# Shaping a nanobody against a DUF6134 family protein

Our target was a DUF6134 family protein from Pareuzebyella sediminis, or possibly one domain of it: MKYTTFILLAIFFLGHSTEAQTDTLSYGLQFRGDRVGSLTATRTETSENTILYDEESKTIIHFLGKTTIKTSLQVVYKNGILQNSQYRVTKNGSPYKKTTIDRVGEKYHIDYDGDKSIISAPIYYSAARLYFEQPDNMKTVFAELEGVDHNVHKIKKNVYEIDDSENGKMNTYIYTNGILHEGVFKHTLYSFKLLRNK

Our starting nanobody was: QVQLVESGGGLVQAGGSLRLSCAASGFTSGSFDMAWYRQAPGKEREWVAAIDGLFGITKYADSVKGRFTISRDNAKNTVYLQMNSLKPEDTAVYYCYVERRGDYWGQGTQVTVSA

Co-folded model of the target and the binder:
């Protein structure tokens, strides 16, 4: 027993850590000044030049009854290039929207809620990374949720606006020490505020 | 292929009511927002009402608040505009609009309100 335990500990200490390095960010979602949900973003770096981004959110809105929205996004980068992405939305427990992106060879196969397309240019920066990496030198960000690029506009130091190029809406991203602190996300009829928890 | 087909327009006397419908096809679910716009002769197209796909939150132009009601039936992928207390200034072609990685417009339905 003691000898076996020592051997196991020795093996563990001889391997320099190949364990994943995980950074976790936590946010509150606000609607009309009230907290209505939360979002957790994680970035996990593996020893194989692979970075995993995971985003989970839950929102509860009371308007003409209770609506619970859950979102999940999983994104894989390898050697700085997006490999695949899965975005899912459920509304009151039922599937509502799904977007998948898979890189096969040098082409991305995008399934946007049943609407399929193919793009070829490598993707180096996407919305999952916005939580962890402010877009100082980026002119575009790829939106995994929609499978398209959006334009990035630096307004001032640490403040960016990212447009939905098709409706003219502008989402605001405010950074502190390179990490997303606050987001204002405009929808057609309303807006949400995302604010980093302490 | 996304298609939007409006119906329910017509001629009505002032104070009357009409119910417009917009049937949307080519979507897998009610995962989109929908709006009604209108265009009167010689005027620019203007927004009238909208309903979001996620929460069912609605919004109206000031000129129609209290008279018009937007609603949706997700099982039929159909959005409605109930227009009550109609006025001659409501005379226009009414268009259904959806945004989903692009602009989708219906062909429009004529509403004419006589004095």
């Amino acid at each position: 027993m003691k000898y076996t335990t020592f051997i196991l500990l020795a093996i563990f200490f001889l391997g320099h850590s190949t364990e994943a390095q995980t950074d976790t960010l936590s946010y509150g979602l606000q609607f009309r000044g009230d907290r209505v949900g939360s979002l957790t973003a994680t970035r996990t770096e593996t020893s194989e030049n692979t970075i995993l981004y995971d985003e989970e959110s839950k929102t509860i809105i009371h308007f003409l009854g209770k609506t619970t929205i859950k979102t999940s996004l999983q994104v894989v980068y390898k050697n700085g290039i997006l490999q695949n992405s899965q975005y899912r939305v459920t509304k009151n427990g039922s599937p509502y929207k799904k977007t998948t992106i898979d890189r096969v060879g040098e082409k991305y196969h995008i399934d946007y809620d049943g609407d399929k397309s193919i793009i070829s240019a490598p993707i180096y920066y996407s919305a999952a990374r916005l939580y962890f990496e402010q877009p100082d030198n980026m002119k575009t960000v790829f939106a995994e949720l929609e499978g398209v690029d959006h334009n990035v506009h630096k307004i001032k130091k640490n403040v960016y606006e990212i447009d939905d190029s098709e409706n003219g809406k502008m989402n605001t991203y405010i950074y502190t020490n390179g990490i997303l602190h606050e987001g204002v996300f405009k929808h057609t009829l309303y807006s949400f505020k995302l604010l980093r928890n302490k | 292929q996304v298609q939007l087909v409006e119906s329910g327009g017509g001629l009505v006397q002032a104070g009357g009511s009409l119910r417009l419908s917009c049937a949307a096809s080519g979507f897998t679910s009610g995962s989109f927002d929908m709006a009604w716009y209108r265009q009167a002769p010689g005027k620019e197209r203007e927004w009238v009402a909208a309903i979001d796909g996620l929460f069912g939150i609605t919004k109206y132009a000031d000129s129609v608040k209290g008279r018009f009601t937007i609603s949706r039936d997700n099982a039929k992928n159909t959005v409605y505009l109930q227009m009550n207390s109609l006025k001659p200034e409501d005379t226009a072609v009414y268009y259904c609009y959806v945004e989903r990685r692009g602009d989708y417009w219906g062909q429009g339905t004529q509403v004419t309100v006589s004095a």

Let's begin with the site, numbering each chain sequentially rather than by an antibody scheme. The binder's CDR2 loop lay against a largely hydrophobic target patch that included I61, F63, I69, L189 and Y190. CDR1 met target Y96 and D113, while CDR3 reached target Y112, D113, E146, E166 and N167.

All the structures and binding effects here were computed, and only experiments could confirm them. Each mutant was built from, and compared with, the best design so far, which I'll call the parent sequence.

## 1. S31A and I51S

Binder S31 touched target Y96 and hydrogen-bonded to D113, while binder I51 only grazed target L189. Once S31A and I51S were made, the predicted interaction was roughly preserved, and the parent sequence stayed.

Alanine rested against target Y96 and K97. Binder S29 picked up a bond to target D113, perhaps offsetting the one lost.

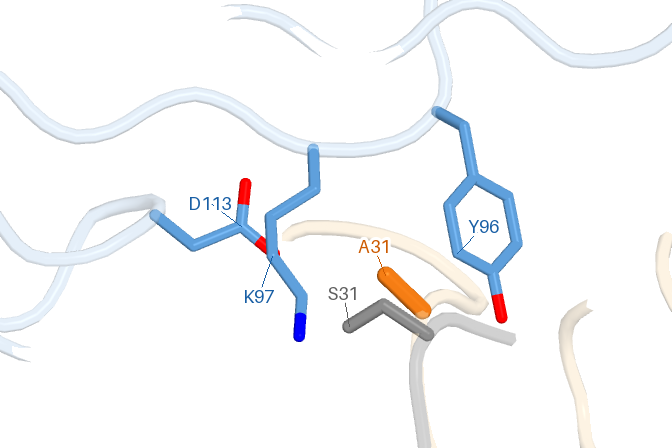
S31A beside target Y96, K97 and D113, with the old side chain gray, the new one orange and target residues blue. In every panel, a dashed line is a polar contact in that particular model; the discussion ignores those that don't recur across predictions.

## 2. F55L

Binder F55 lay among target I61, T67, I69, Y190 and F192. For F55L, the prediction was a gain of affinity, and this mutant became the parent sequence.

Leucine gave up target I69 and F192, kept the others and reached F31. A smaller, branched side chain may have fitted this patch better than a rigid ring.

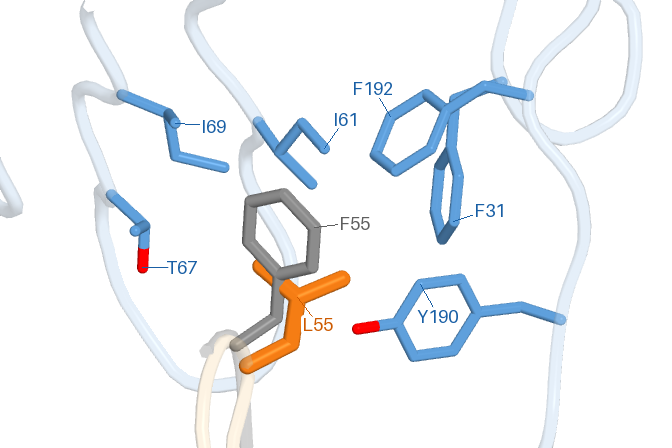
F55L among target F31, I61, T67, I69, Y190 and F192.

## 3. G53A and R100E

The backbone of binder G53 bonded to target K91, while binder R100 touched target Y112 and formed a salt bridge with D113. The G53A, R100E mutant was expected to bind less avidly than the parent sequence and was dropped.

Alanine added contact with target Y96. Glutamate paired with target K97 and bonded to Y112 but lost D113. Reversing the charge beside that acid was a plausible cause, though neither swap was isolated.

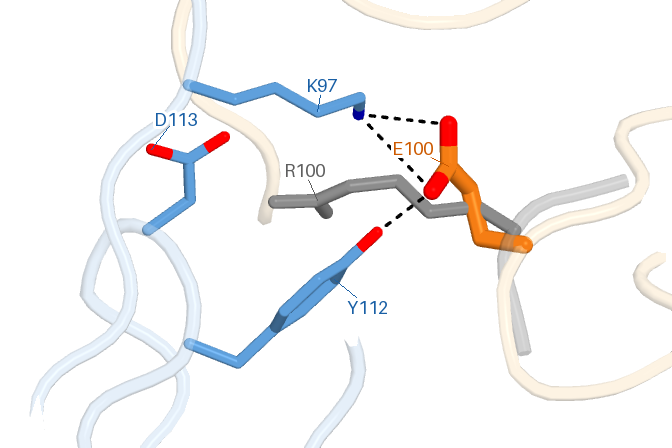
R100E beside target K97, Y112 and D113.

## 4. D52T

Binder D52 touched target Y190 and hydrogen-bonded to it. On this prediction, D52T made binding weaker, so aspartate stayed.

Threonine lay against target L189 and Y190 without the hydrogen bond, suggesting that extra packing could not replace it.

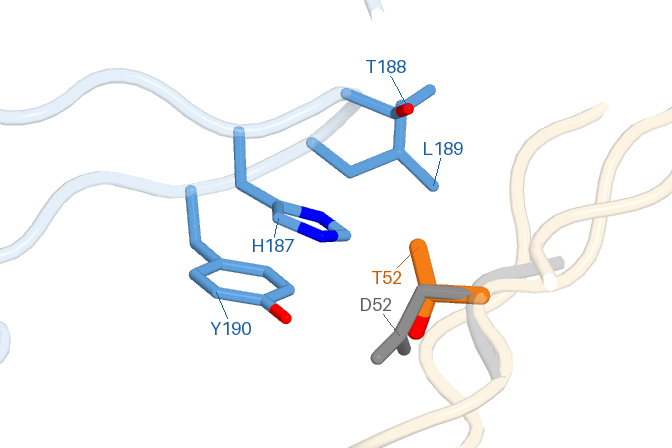
D52T beside target H187, T188, L189 and Y190.

## 5. G53Q, G102R and D103H

In the binder, G53 bonded through its backbone to target K91, G102 had no lasting partner, and D103 sat near target E166. With G53Q, G102R and D103H, modelled binding went up, and all three entered the parent sequence.

Glutamine added contact with target Y96, and arginine brushed E166. Histidine lay against target E166 and N167, bonding to the E166 backbone. Relieving repulsion between two acids may have helped, but we can't credit any single swap.

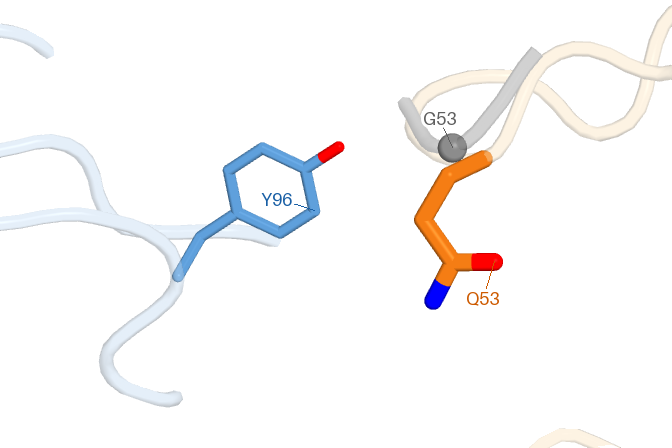
G53Q beside target Y96.

## 6. D52N and L54S

Binder D52 bonded to target Y190, and binder L54 nestled against target I69, K91 and Y96. Due to D52N and L54S, the computed interaction was severely undermined, and neither was kept.

Asparagine touched target L189 but lost Y190, while serine lost the packing against I69 and K91. Binder D33 also let go of target T188. Polar and hydrophobic losses probably added up.

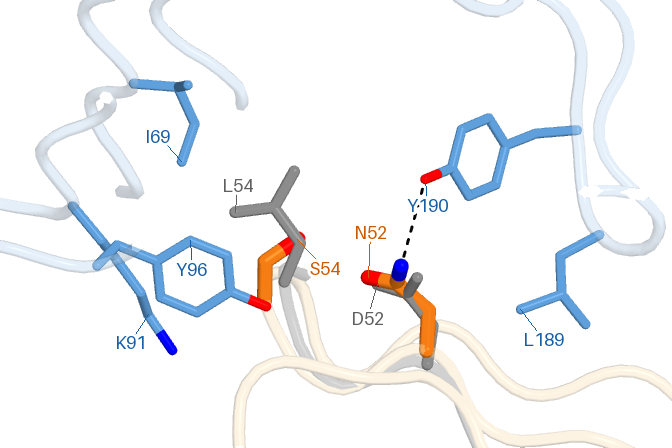
L54S and D52N with target I69, K91, Y96, L189 and Y190.

## 7. S31D

Binder S31 now touched target Y96 and bonded to its backbone. Once S31D was made, the predicted interaction was weakened, so the parent sequence stood.

Aspartate gained a salt bridge with target K97, but lost the backbone bond and sat near D113. Those costs apparently outweighed the new charge pair.

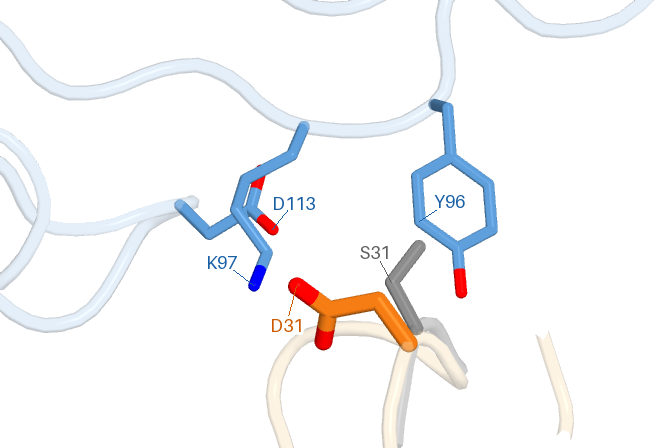
S31D beside target Y96, K97 and D113.

## 8. S31A and T58I

Binder S31 still bonded to target Y96, and binder T58 skimmed target L189. For S31A with T58I, the predicted outcome was higher affinity, giving us a new parent sequence.

Alanine stayed against target Y96 without the bond, isoleucine hardly met L189, and binder R101 gained contact with target V148. These contacts did not clearly explain the gain.

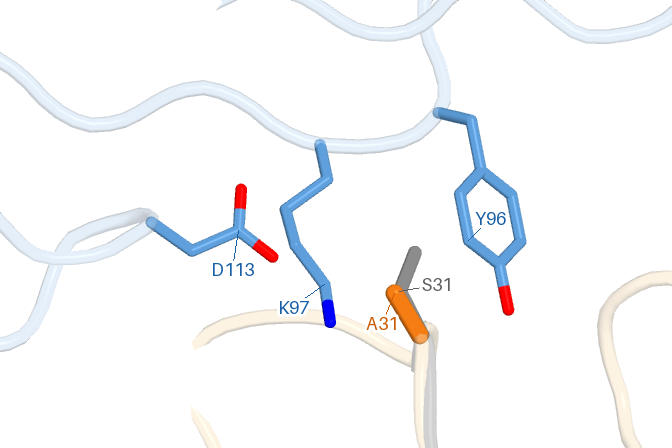
S31A beside target Y96, K97 and D113.

## 9. T28A

Binder T28 touched target G114 and bonded to D115 and the D113 backbone. The T28A mutant was expected to bind much as the parent sequence did, and it was not adopted.

Alanine still met target G114 and used its own backbone to bond to D115, which may have made the threonine hydroxyl dispensable.

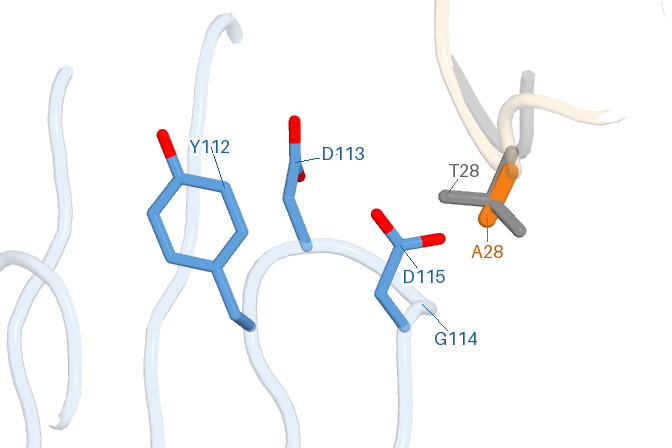
T28A beside target Y112, D113, G114 and D115.

## 10. L54A and H103Q

Binder L54 rested on target I69 and Y96, and binder H103 on target E166 and N167. By this prediction, L54A with H103Q made binding weaker, and both were discarded.

Alanine kept its backbone bonds but lost target I69, while glutamine only grazed N167. Either loss of packing could have been responsible.

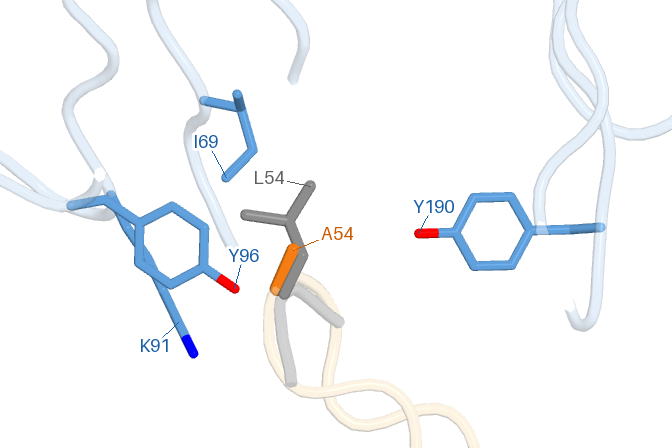
L54A with target I69, K91, Y96 and Y190.

## 11. S29Y and D52M

Binder S29 and D52 hydrogen-bonded to target D113 and Y190, respectively. With S29Y and D52M, computed binding went down sharply, so we kept the parent sequence.

Tyrosine found no stable partner, and methionine touched target Y190 without bonding. Threonine and asparagine had lost that same bond, which pointed to its importance, although S29Y may have shared the blame.

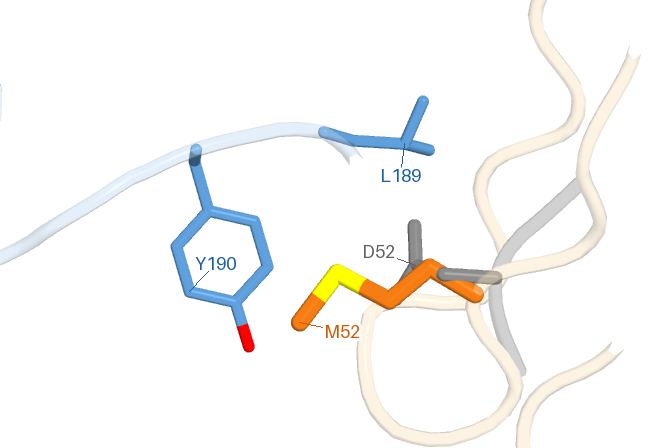
D52M beside target L189 and Y190.

## 12. T28A and A31T

Binder T28 engaged target D113, G114 and D115, and binder A31 touched target Y96. After T28A and A31T, the modelled interaction was essentially undisturbed, and the parent sequence remained.

Alanine again made a backbone bond to target D115, and the new threonine bonded to D113. Bonds to target K91 and N167 disappeared elsewhere, so gains and losses may have cancelled.

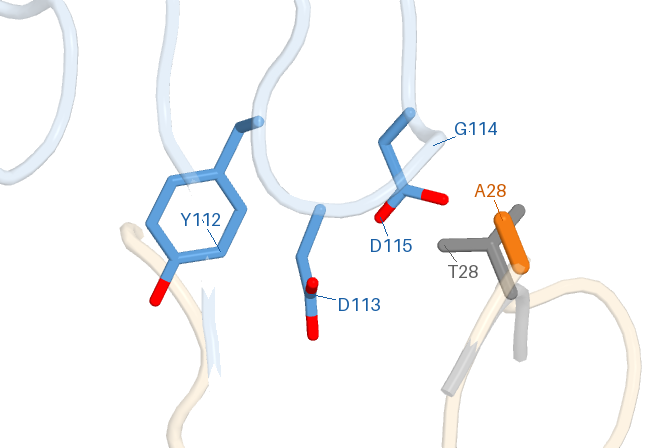
T28A beside target Y112, D113, G114 and D115.

## 13. T28F, L54F and R102G

Binder T28 met target D113 through D115, binder L54 touched target I69 and Y96, and binder R102 brushed target E166. Once T28F, L54F and R102G were made, the predicted interaction was greatly weakened, and none was retained.

Binder F28 lay on target D115 without hydrogen bonds, binder F54 added target V89, and glycine skimmed target E166 and N167. Bonds from binder Q53 and R100 vanished too. The bulky rings may have displaced their loops, though this mutant couldn't separate the effects.

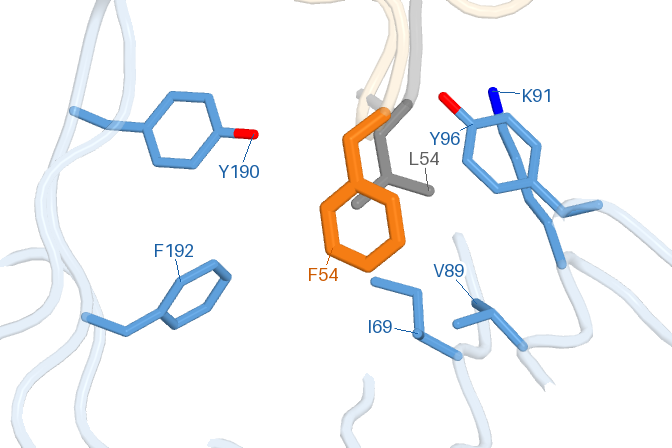
L54F among target I69, V89, K91, Y96, Y190 and F192.

## 14. R100P

Binder R100 leaned on target Y112, bonded to the D113 backbone and formed salt bridges with D113 and D115. For R100P, the prediction was a large loss of affinity, so arginine stayed.

Proline kept only the contact with target Y112. Like glutamate earlier, it lacked the positive charge these acids seemed to favor, and it may also have strained the loop.

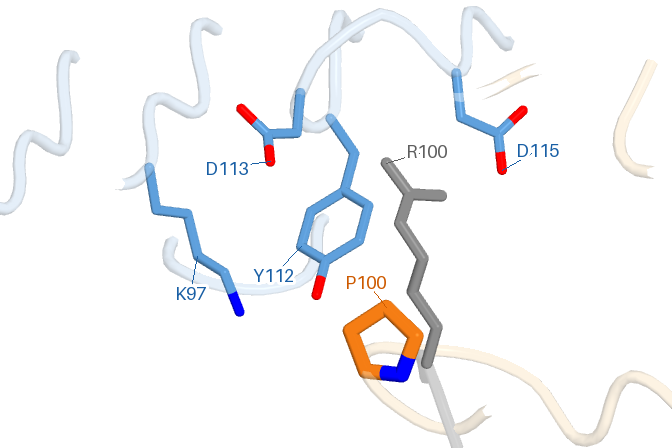
R100P beside target K97, Y112, D113 and D115.

## 15. R101K

Binder R101 touched target Y112, E146 and V148 and bonded to the E146 backbone. The R101K mutant was expected to bind less avidly than the parent sequence and was set aside.

Lysine retained only target Y112. Since the charge was unchanged, arginine's reach and broad guanidinium group probably mattered.

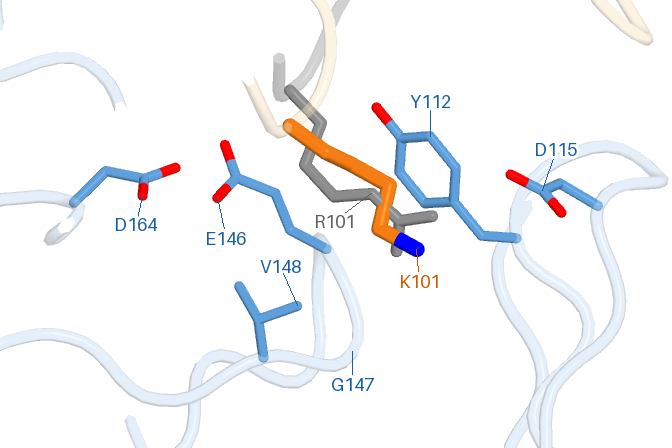
R101K with target Y112, E146, V148 and nearby residues.

## 16. L54F

Binder L54 sat against target I69 and Y96, with its backbone bonded to K91 and Y96. On this prediction, L54F alone made binding far weaker, and leucine stayed.

Phenylalanine added packing against target V89 and K91 but lost its backbone bond to Y96. Binder Q53 also traded its bond with target K91 for one with Y96. The ring touched more of the target, yet apparently disturbed the loop's seating.

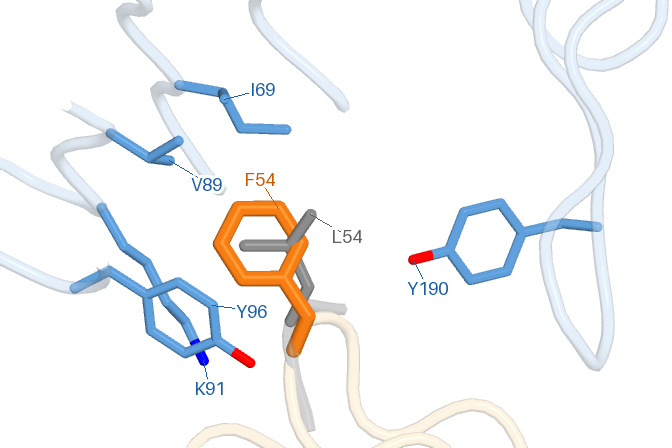
L54F among target I69, V89, K91, Y96 and Y190.

## What the predictions favored

The best design carried S31A, G53Q, F55L, T58I, G102R and D103H: QVQLVESGGGLVQAGGSLRLSCAASGFTSGAFDMAWYRQAPGKEREWVAAIDQLLGIIKYADSVKGRFTISRDNAKNTVYLQMNSLKPEDTAVYYCYVERRRHYWGQGTQVTVSA

It was predicted to bind far better than the starting nanobody, with moderate confidence in its modelled interface.

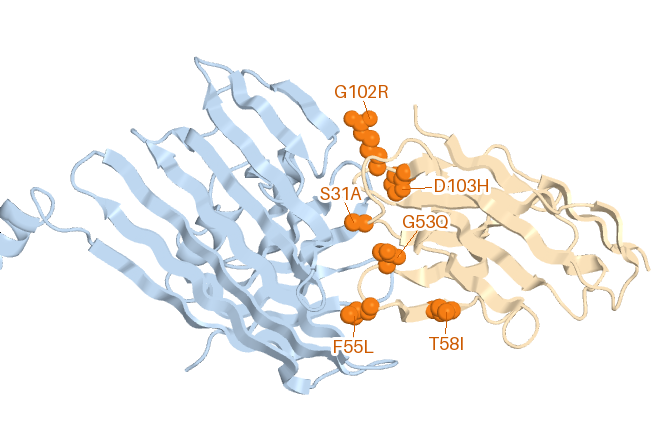
The final complex, with the target pale blue, the binder pale orange and side chains that differ from the start as orange spheres.

So what did this target want? In CDR2, the predictions favored aspartate at 52, bonded to target Y190, and leucines at 54 and 55 against the hydrophobic patch. In CDR3, they favored arginine at 100 for target D113 and D115, and arginine at 101 to reach target E146. Binder Q53, R102 and H103 were favored as a group, as were A31 and I58, while position 28 tolerated alanine.

The predictions argued against placing acids at binder positions 31 or 100, near target D113, and against replacing D52, R100 or R101 in the binder. At position 54, they disfavored phenylalanine even on its own, and smaller residues in the combinations tried, leaving a medium-sized aliphatic side chain as the best predicted fit.